Q: A tryptophan sits on one strand of this target, a head-tail adaptor protein from Spirosoma, and a 64-residue minibinder lies against it.

Target: MIKQYPYQLWVLAVAESDVDNQGNFLESESQFVLTASCRDEANTGGQTVQLADSSTIKYDTLIQLPKSCPVIEAGASIKVLDGSTLRVEGIVKRFSRDQLHCRLWV

Starting binder: NEEIFRRLFEAAQNSGLRGFRRAAREILEEANRRGIGPIARQVIRMWYRAVRERERERRHHHHQ

Structure prediction before any mutation:
Amino acid sequence: MIKQYPYQLWVLAVAESDVDNQGNFLESESQFVLTASCRDEANTGGQTVQLADSSTIKYDTLIQLPKSCPVIEAGASIKVLDGSTLRVEGIVKRFSRDQLHCRLWV
Amino acid sequence: NEEIFRRLFEAAQNSGLRGFRRAAREILEEANRRGIGPIARQVIRMWYRAVRERERERRHHHHQ
């Protein structure tokens, strides 16, 4: 049986900045965080996606996600892993939440 | 550090609120020892909201 979401979507998280007792901004640490199961689909047909401002842009990969996926902002860095194997790496162009699924264009 | 975030993800997927809270506390202690506590807390807050929302939706679905 084919799994619907066999891969893992990791999203780069950056900790909120802090200020020490002397008023200096502390450097934020960043870590890739496992955010959802997923399935990536390459855009071999050169299709485009409409952005929030009604402009259109080509995308490289469409990532199918369960409805429960947290919101992922445009501009976020992501990677898709199959175990330890890197399948996709890129920057989010658009995230959409539908009634049954989420989708992510990279 | 990937193990920490896999554990949090799995706890969020597989636990109710009490179970998640318990697992998250243990995981946060380890994250603090590894120096990634701030990001781990941020991720825990995100997953706590998600688990709470899922349980609320289950109660609404049961009533309908």

How do the two meet?

A: The binder's first and third helices rest mostly on target strands. The first covers the target's Trp10, Gln31 and Val33 through Ala36, while the third runs from around Ala15 and Glu29 to Pro70 in a loop. All structures and binding effects here are computed, not measured, and may be mistaken.

Q: The first trial is G16S, in a binder loop where glycine has no lasting contact with the target. What happens?

A: It ranks better and becomes the running best. Serine makes no lasting contact either, so the interface does not explain the gain. It may restrain a flexible loop.

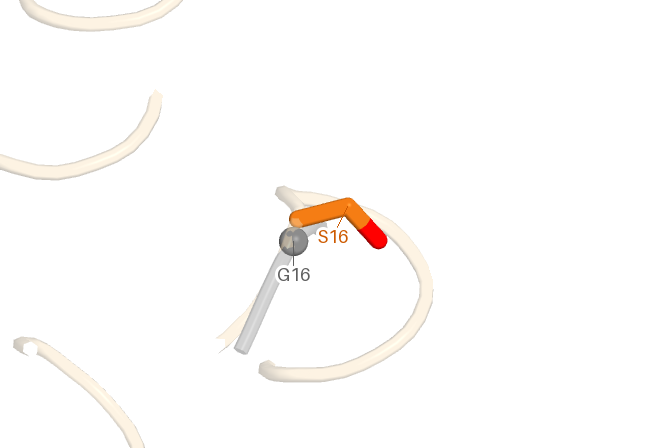
G16S, with no target residue near enough to draw; close-ups show old side chains in gray, new ones in orange and target residues in blue. These views use one predicted model apiece and draw its polar contacts as dashes; the text follows the consensus of the predictions, so the two can differ.

Q: What about F9I+Q42V? Phe9, in the first helix, covers the target's Leu34, Thr35 and Ala36; Gln42, in the third, now only grazes Ala13 through Glu16.

A: The predicted effect is negative. Ile9 no longer reaches Ala36, and Val42 settles on Ala15. Binder Ile39 and Ala50 pick up contacts, while Trp47 loses the target's Thr35. The smaller side chain at 9 may cover too little, but either edit could be responsible.

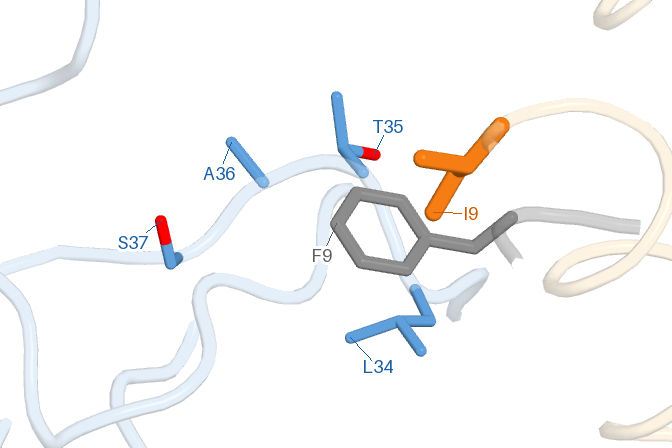
F9I beside target Leu34, Thr35, Ala36 and Ser37.

Q: Ile36, in the third helix, leans on the target's Gln31. How does I36Y fare?

A: It ranks far worse. Tyrosine still rests against Gln31, so the contacts give no clear reason. Perhaps this spot suits a compact, nonpolar side chain.

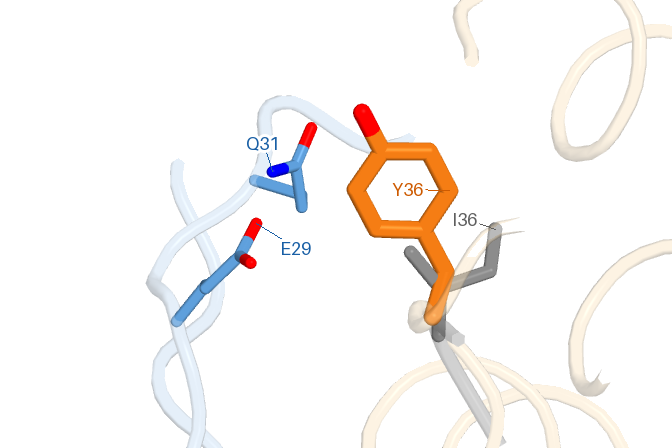
I36Y near target Glu29 and Gln31.

Q: And F9K, replacing the ring that lies over the target's Leu34 through Ala36?

A: That is predicted to weaken binding greatly, and no reliable bound arrangement emerges. Lysine likely lacks the broad nonpolar face this patch favors, and burying its charge would be costly.

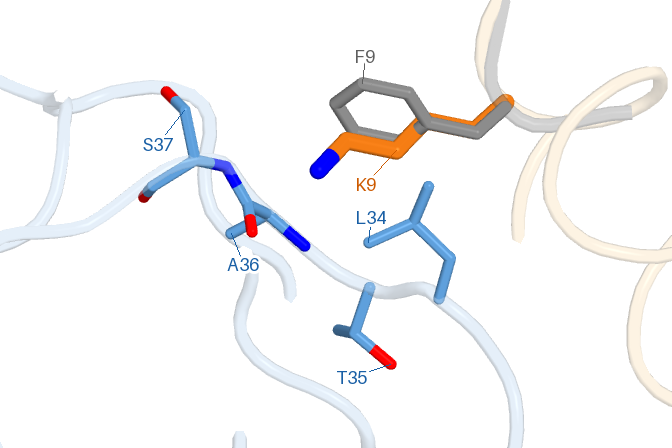
F9K, overlaid on the earlier design's pose, with target Leu34 through Ser37.

Q: In F5P+I39A, first-helix Phe5 starts against the target's Gln31 and Val33, and third-helix Ile39 against Ala15, Glu29, Ser30 and Gln31. What is the result?

A: The pair is computed to be strongly unfavorable, with the binder's placement left uncertain. Proline can disrupt a helix and alanine removes most of a packing side chain, so either might do the damage.

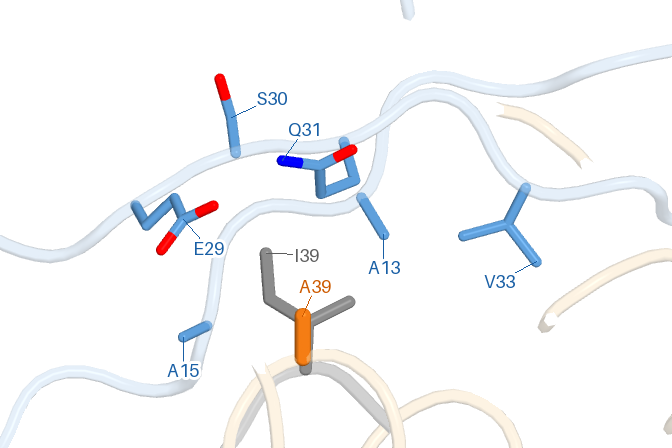
I39A, overlaid on the earlier design's pose, with target Ala13, Ala15, Glu29 through Gln31, and Val33.

Q: What does I39L do in that same niche between the target's Ala15 and Glu29 through Gln31?

A: The predicted effect is large and negative. Leucine keeps Ala15, Ser30 and Gln31 and adds Ala13 and Val14, but loses Glu29. The two side chains are the same size, which suggests that isoleucine's branch near the backbone matters to the fit.

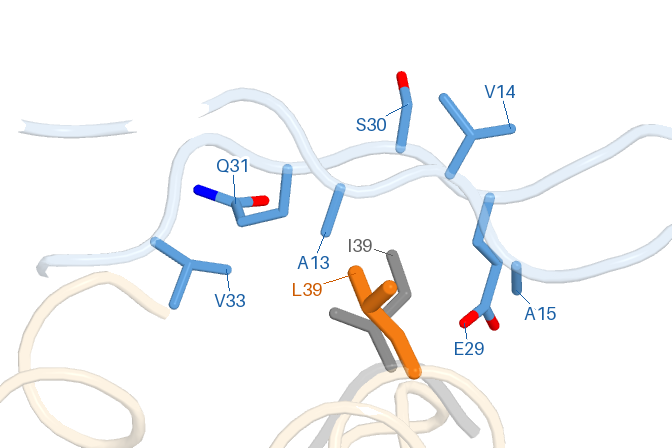
I39L among target Ala13 through Ala15, Glu29 through Gln31, and Val33.

Q: F5Y adds a hydroxyl to the ring touching the target's Gln31 and Val33. How does it rank?

A: Much worse. Tyrosine keeps both contacts, reaches Trp10 and forms a hydrogen bond with Gln31, so lost contacts are not the explanation. Possibly the hydroxyl gives up more in leaving water than it recovers.

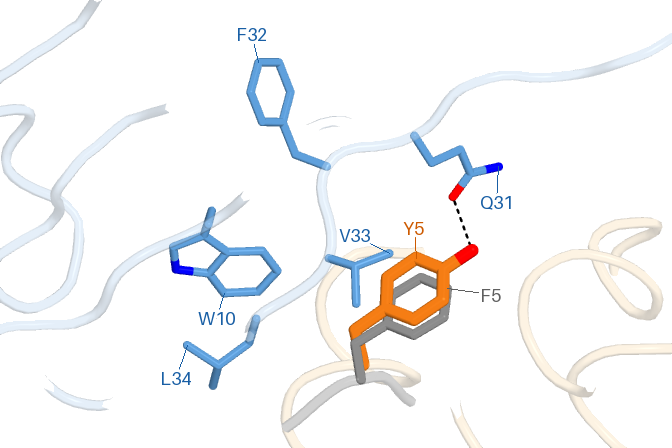
F5Y with target Trp10 and Gln31 through Leu34.

Q: Pro38, in the third helix, just brushes the target's Ala15. What comes of P38R?

A: It is predicted to strengthen binding, and joins G16S in the running best. Arg38 lies against the target's Ala15 and Leu26 and hydrogen-bonds to the backbone of loop residues Glu16 and Glu27. Binder Ile39 also gains target Ala13. Arginine probably helps because it is long enough to offer hydrogen-bond donors to carbonyls that proline cannot engage.

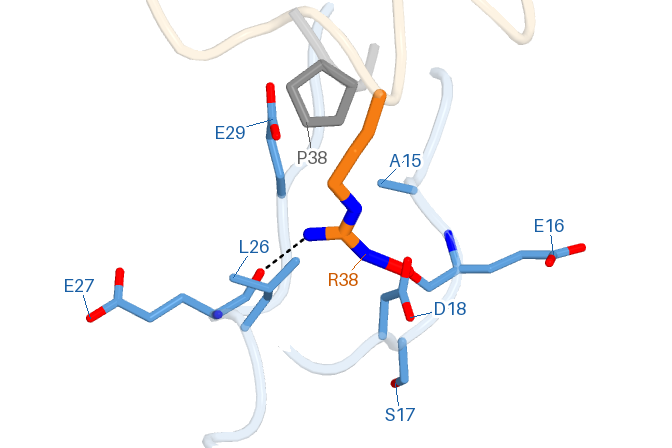
P38R with target Ala15 through Asp18, Leu26, Glu27 and Glu29.

Q: How about I36H, where isoleucine rests on the target's Gln31?

A: It is computed to be highly unfavorable. Histidine trades that packing for a hydrogen bond to Gln31. As with tyrosine, a more polar ring seems a poor substitute for compact hydrocarbon.

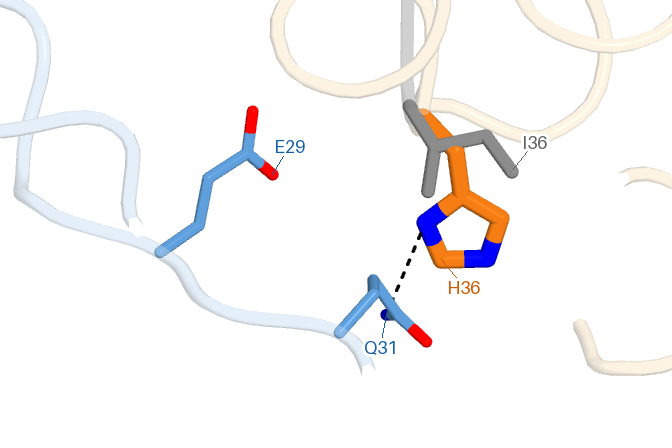
I36H beside target Glu29 and Gln31.

Q: F9H+R38P changes the ring on the target's Leu34 through Ala36, and the arginine that holds Glu16, Glu27 and Leu26. What is predicted?

A: A large weakening of binding. His9 touches only Leu34, Pro38 has no persistent partner, and binder Ile39 loses target Ala13. Undoing the earlier gain at 38 likely accounts for some of this, and histidine's reduced coverage may add to it.

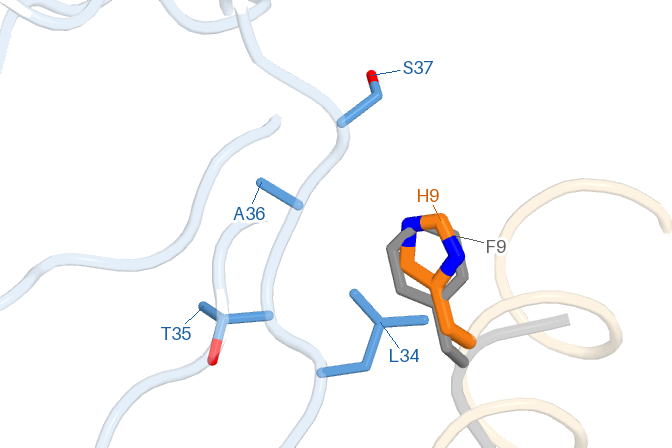
F9H over target Leu34 through Ser37.

Q: In E2M+Q42R, first-helix Glu2 sits on the target's Trp10, and Gln42 skims Val14, Ala15 and Glu16. Where does the pair land?

A: It ranks better, and both edits are carried forward. Met2 stays on Trp10, and Arg42 hydrogen-bonds to the backbone of Val14, as glutamine did in the starting design. Binder Arg38 slips off target Ala15. Methionine may suit the indole ring better than an acid does, and arginine may reach the backbone more readily, but their shares cannot be separated.

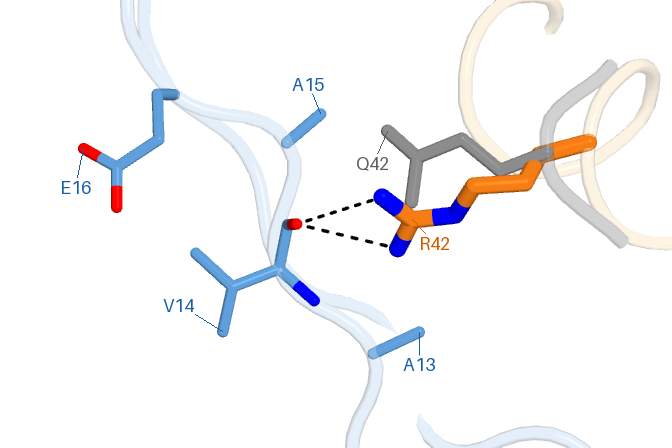
Q42R next to target Ala13 through Glu16.

Q: What of R38S+M46I? Arg38 contacts the target's Leu26 and the backbone of Glu16 and Glu27, while third-helix Met46 rests on Pro70.

A: This ranks far below the running best. Ser38 keeps no regular contact, Ile46 remains on Pro70, and binder Ile39 loses target Glu29. Serine is presumably too short to reach the loop backbone, though the edit at 46 may contribute.

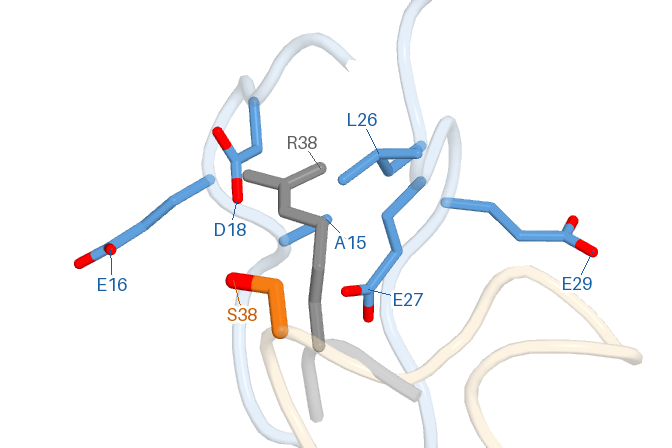
R38S with target Ala15, Glu16, Asp18, Leu26, Glu27 and Glu29.

Q: R6L+I39F replaces first-helix Arg6, lying on the target's Trp10 and Leu34, and Ile39, nestled among Ala13, Ala15 and Glu29 through Gln31. What follows?

A: The predicted effect is sharply negative, and the model finds no dependable way to seat the binder. Phenylalanine may crowd the niche, or leucine may lack arginine's reach along the tryptophan.

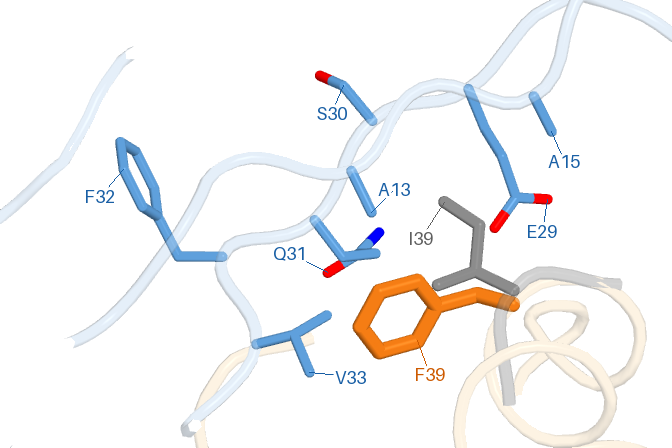
I39F, overlaid on the earlier design's pose, with target Ala13, Ala15 and Glu29 through Val33.

Q: What if I36K replaces the isoleucine against the target's Gln31?

A: Binding is predicted to weaken greatly. Lys36 hydrogen-bonds to Gln31, and binder Arg38 regains target Ala15 and forms a salt bridge with Glu29. Those additions apparently cannot replace isoleucine's nonpolar fit, in keeping with tyrosine and histidine.

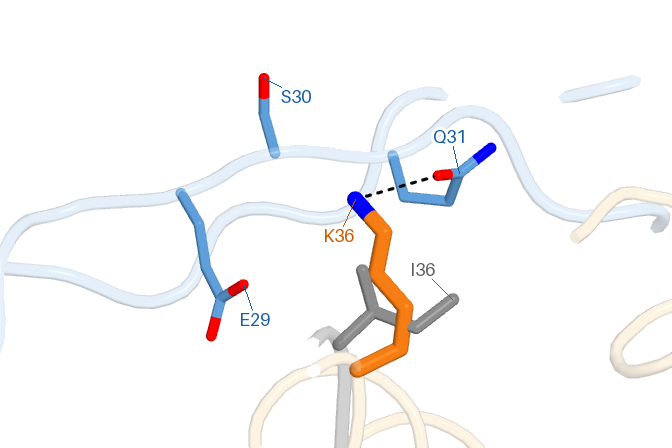
I36K near target Glu29, Ser30 and Gln31.

Q: And F9M+I39F, with Phe9 on the target's Leu34 through Ala36, and Ile39 among Ala13, Ala15 and Glu29 through Gln31?

A: It is computed to be very unfavorable, with no trustworthy bound structure. Both variants carrying Phe39 end this way, which hints at crowding, although each has a second edit.

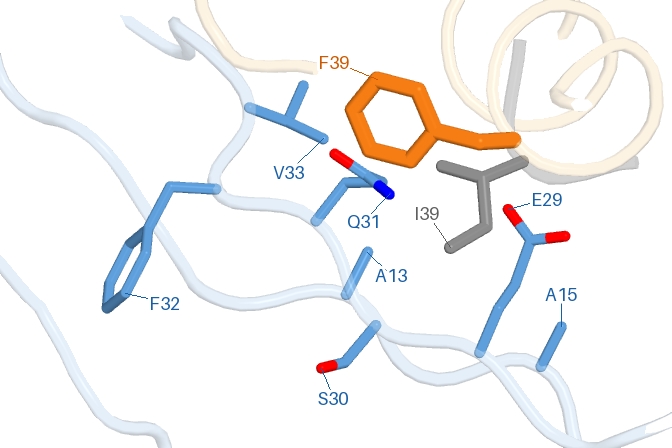
I39F, overlaid on the earlier design's pose, beside target Ala13, Ala15 and Glu29 through Val33.

Q: R38I+W47F alters the arginine on the target's Glu16, Glu27 and Leu26, and third-helix Trp47, which touches Thr35 and Pro70. How does that compare?

A: It ranks much worse. Ile38 only grazes Ala15, while Phe47 keeps both partners. Binder Met46 and Ala50 gain contacts and Glu57 forms a salt bridge with target Lys67, but binder Arg6 and Ile36 lose their packing. Isoleucine cannot make arginine's side-chain hydrogen bonds, a plausible cause, though the smaller ring at 47 may also matter.

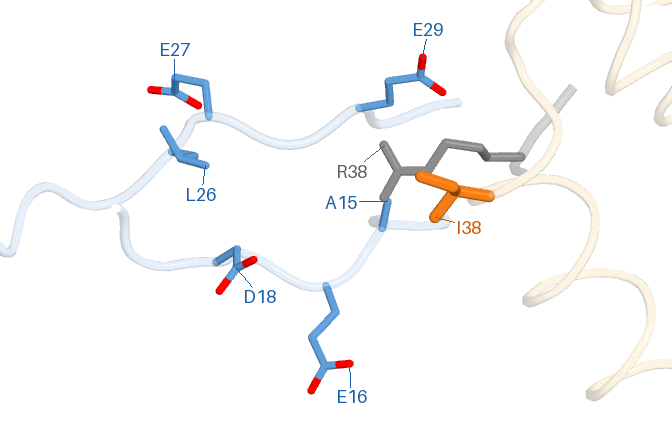
R38I with target Ala15, Glu16, Asp18, Leu26, Glu27 and Glu29.

Q: What about F9M+W47Y, where Phe9 covers the target's Leu34 through Ala36 and Trp47 meets Thr35 and Pro70?

A: The predicted effect is strongly negative. Met9 keeps all three partners, and Tyr47 stays on Pro70 and hydrogen-bonds to the Thr35 backbone. Binder Arg38 and Ala50 gain contacts, but Phe5 and Ile36 leave the target's Gln31, and Arg6 leaves Trp10. The smaller side chains may shift how the helices sit; neither edit can be singled out.

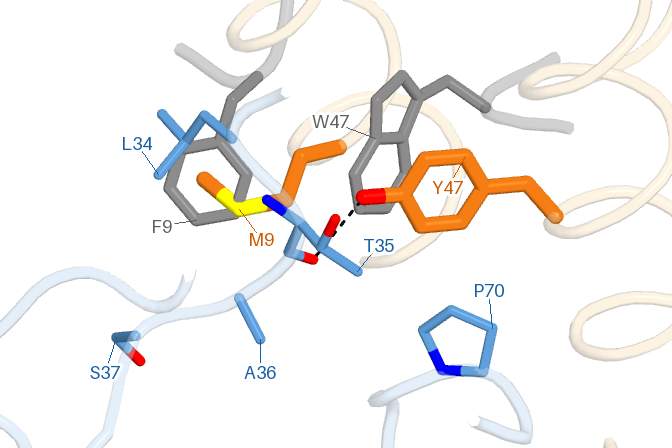
F9M+W47Y with target Leu34 through Ser37 and Pro70.

Q: Which design is best overall?

A: The one carrying E2M+G16S+P38R+Q42R. It ranks far better than the start, and its interface is modelled with confidence.

Final binder: NMEIFRRLFEAAQNSSLRGFRRAAREILEEANRRGIGRIARRVIRMWYRAVRERERERRHHHHQ

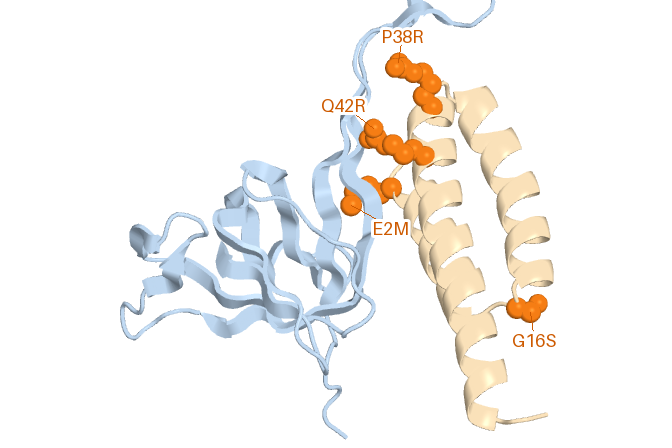
The final complex, with the target pale blue, the binder pale orange and side chains changed from the start as orange spheres.

Q: What does this target want from a binder?

A: The predictions favor a closely fitted nonpolar center: binder Phe5 on the target's Gln31 and Val33, Phe9 over Leu34 through Ala36, Ile36 on Gln31, and Ile39 between Ala15 and Glu29 through Gln31. Binder Met2 and Arg6 cover target Trp10, Val43 meets Val33, and Met46 and Trp47 rest on Pro70, though none of these is tested alone.

At the edge, they favor long hydrogen-bond donors reaching the target's backbone: most clearly binder Arg38 to Glu16 and Glu27, and possibly Arg42 to Val14. Serine at binder position 16 is also favored, without a lasting contact. They disfavor reshaping Ile39, shortening Arg38, and putting polar or charged groups at binder positions 5, 9 or 36, even when a new hydrogen bond results.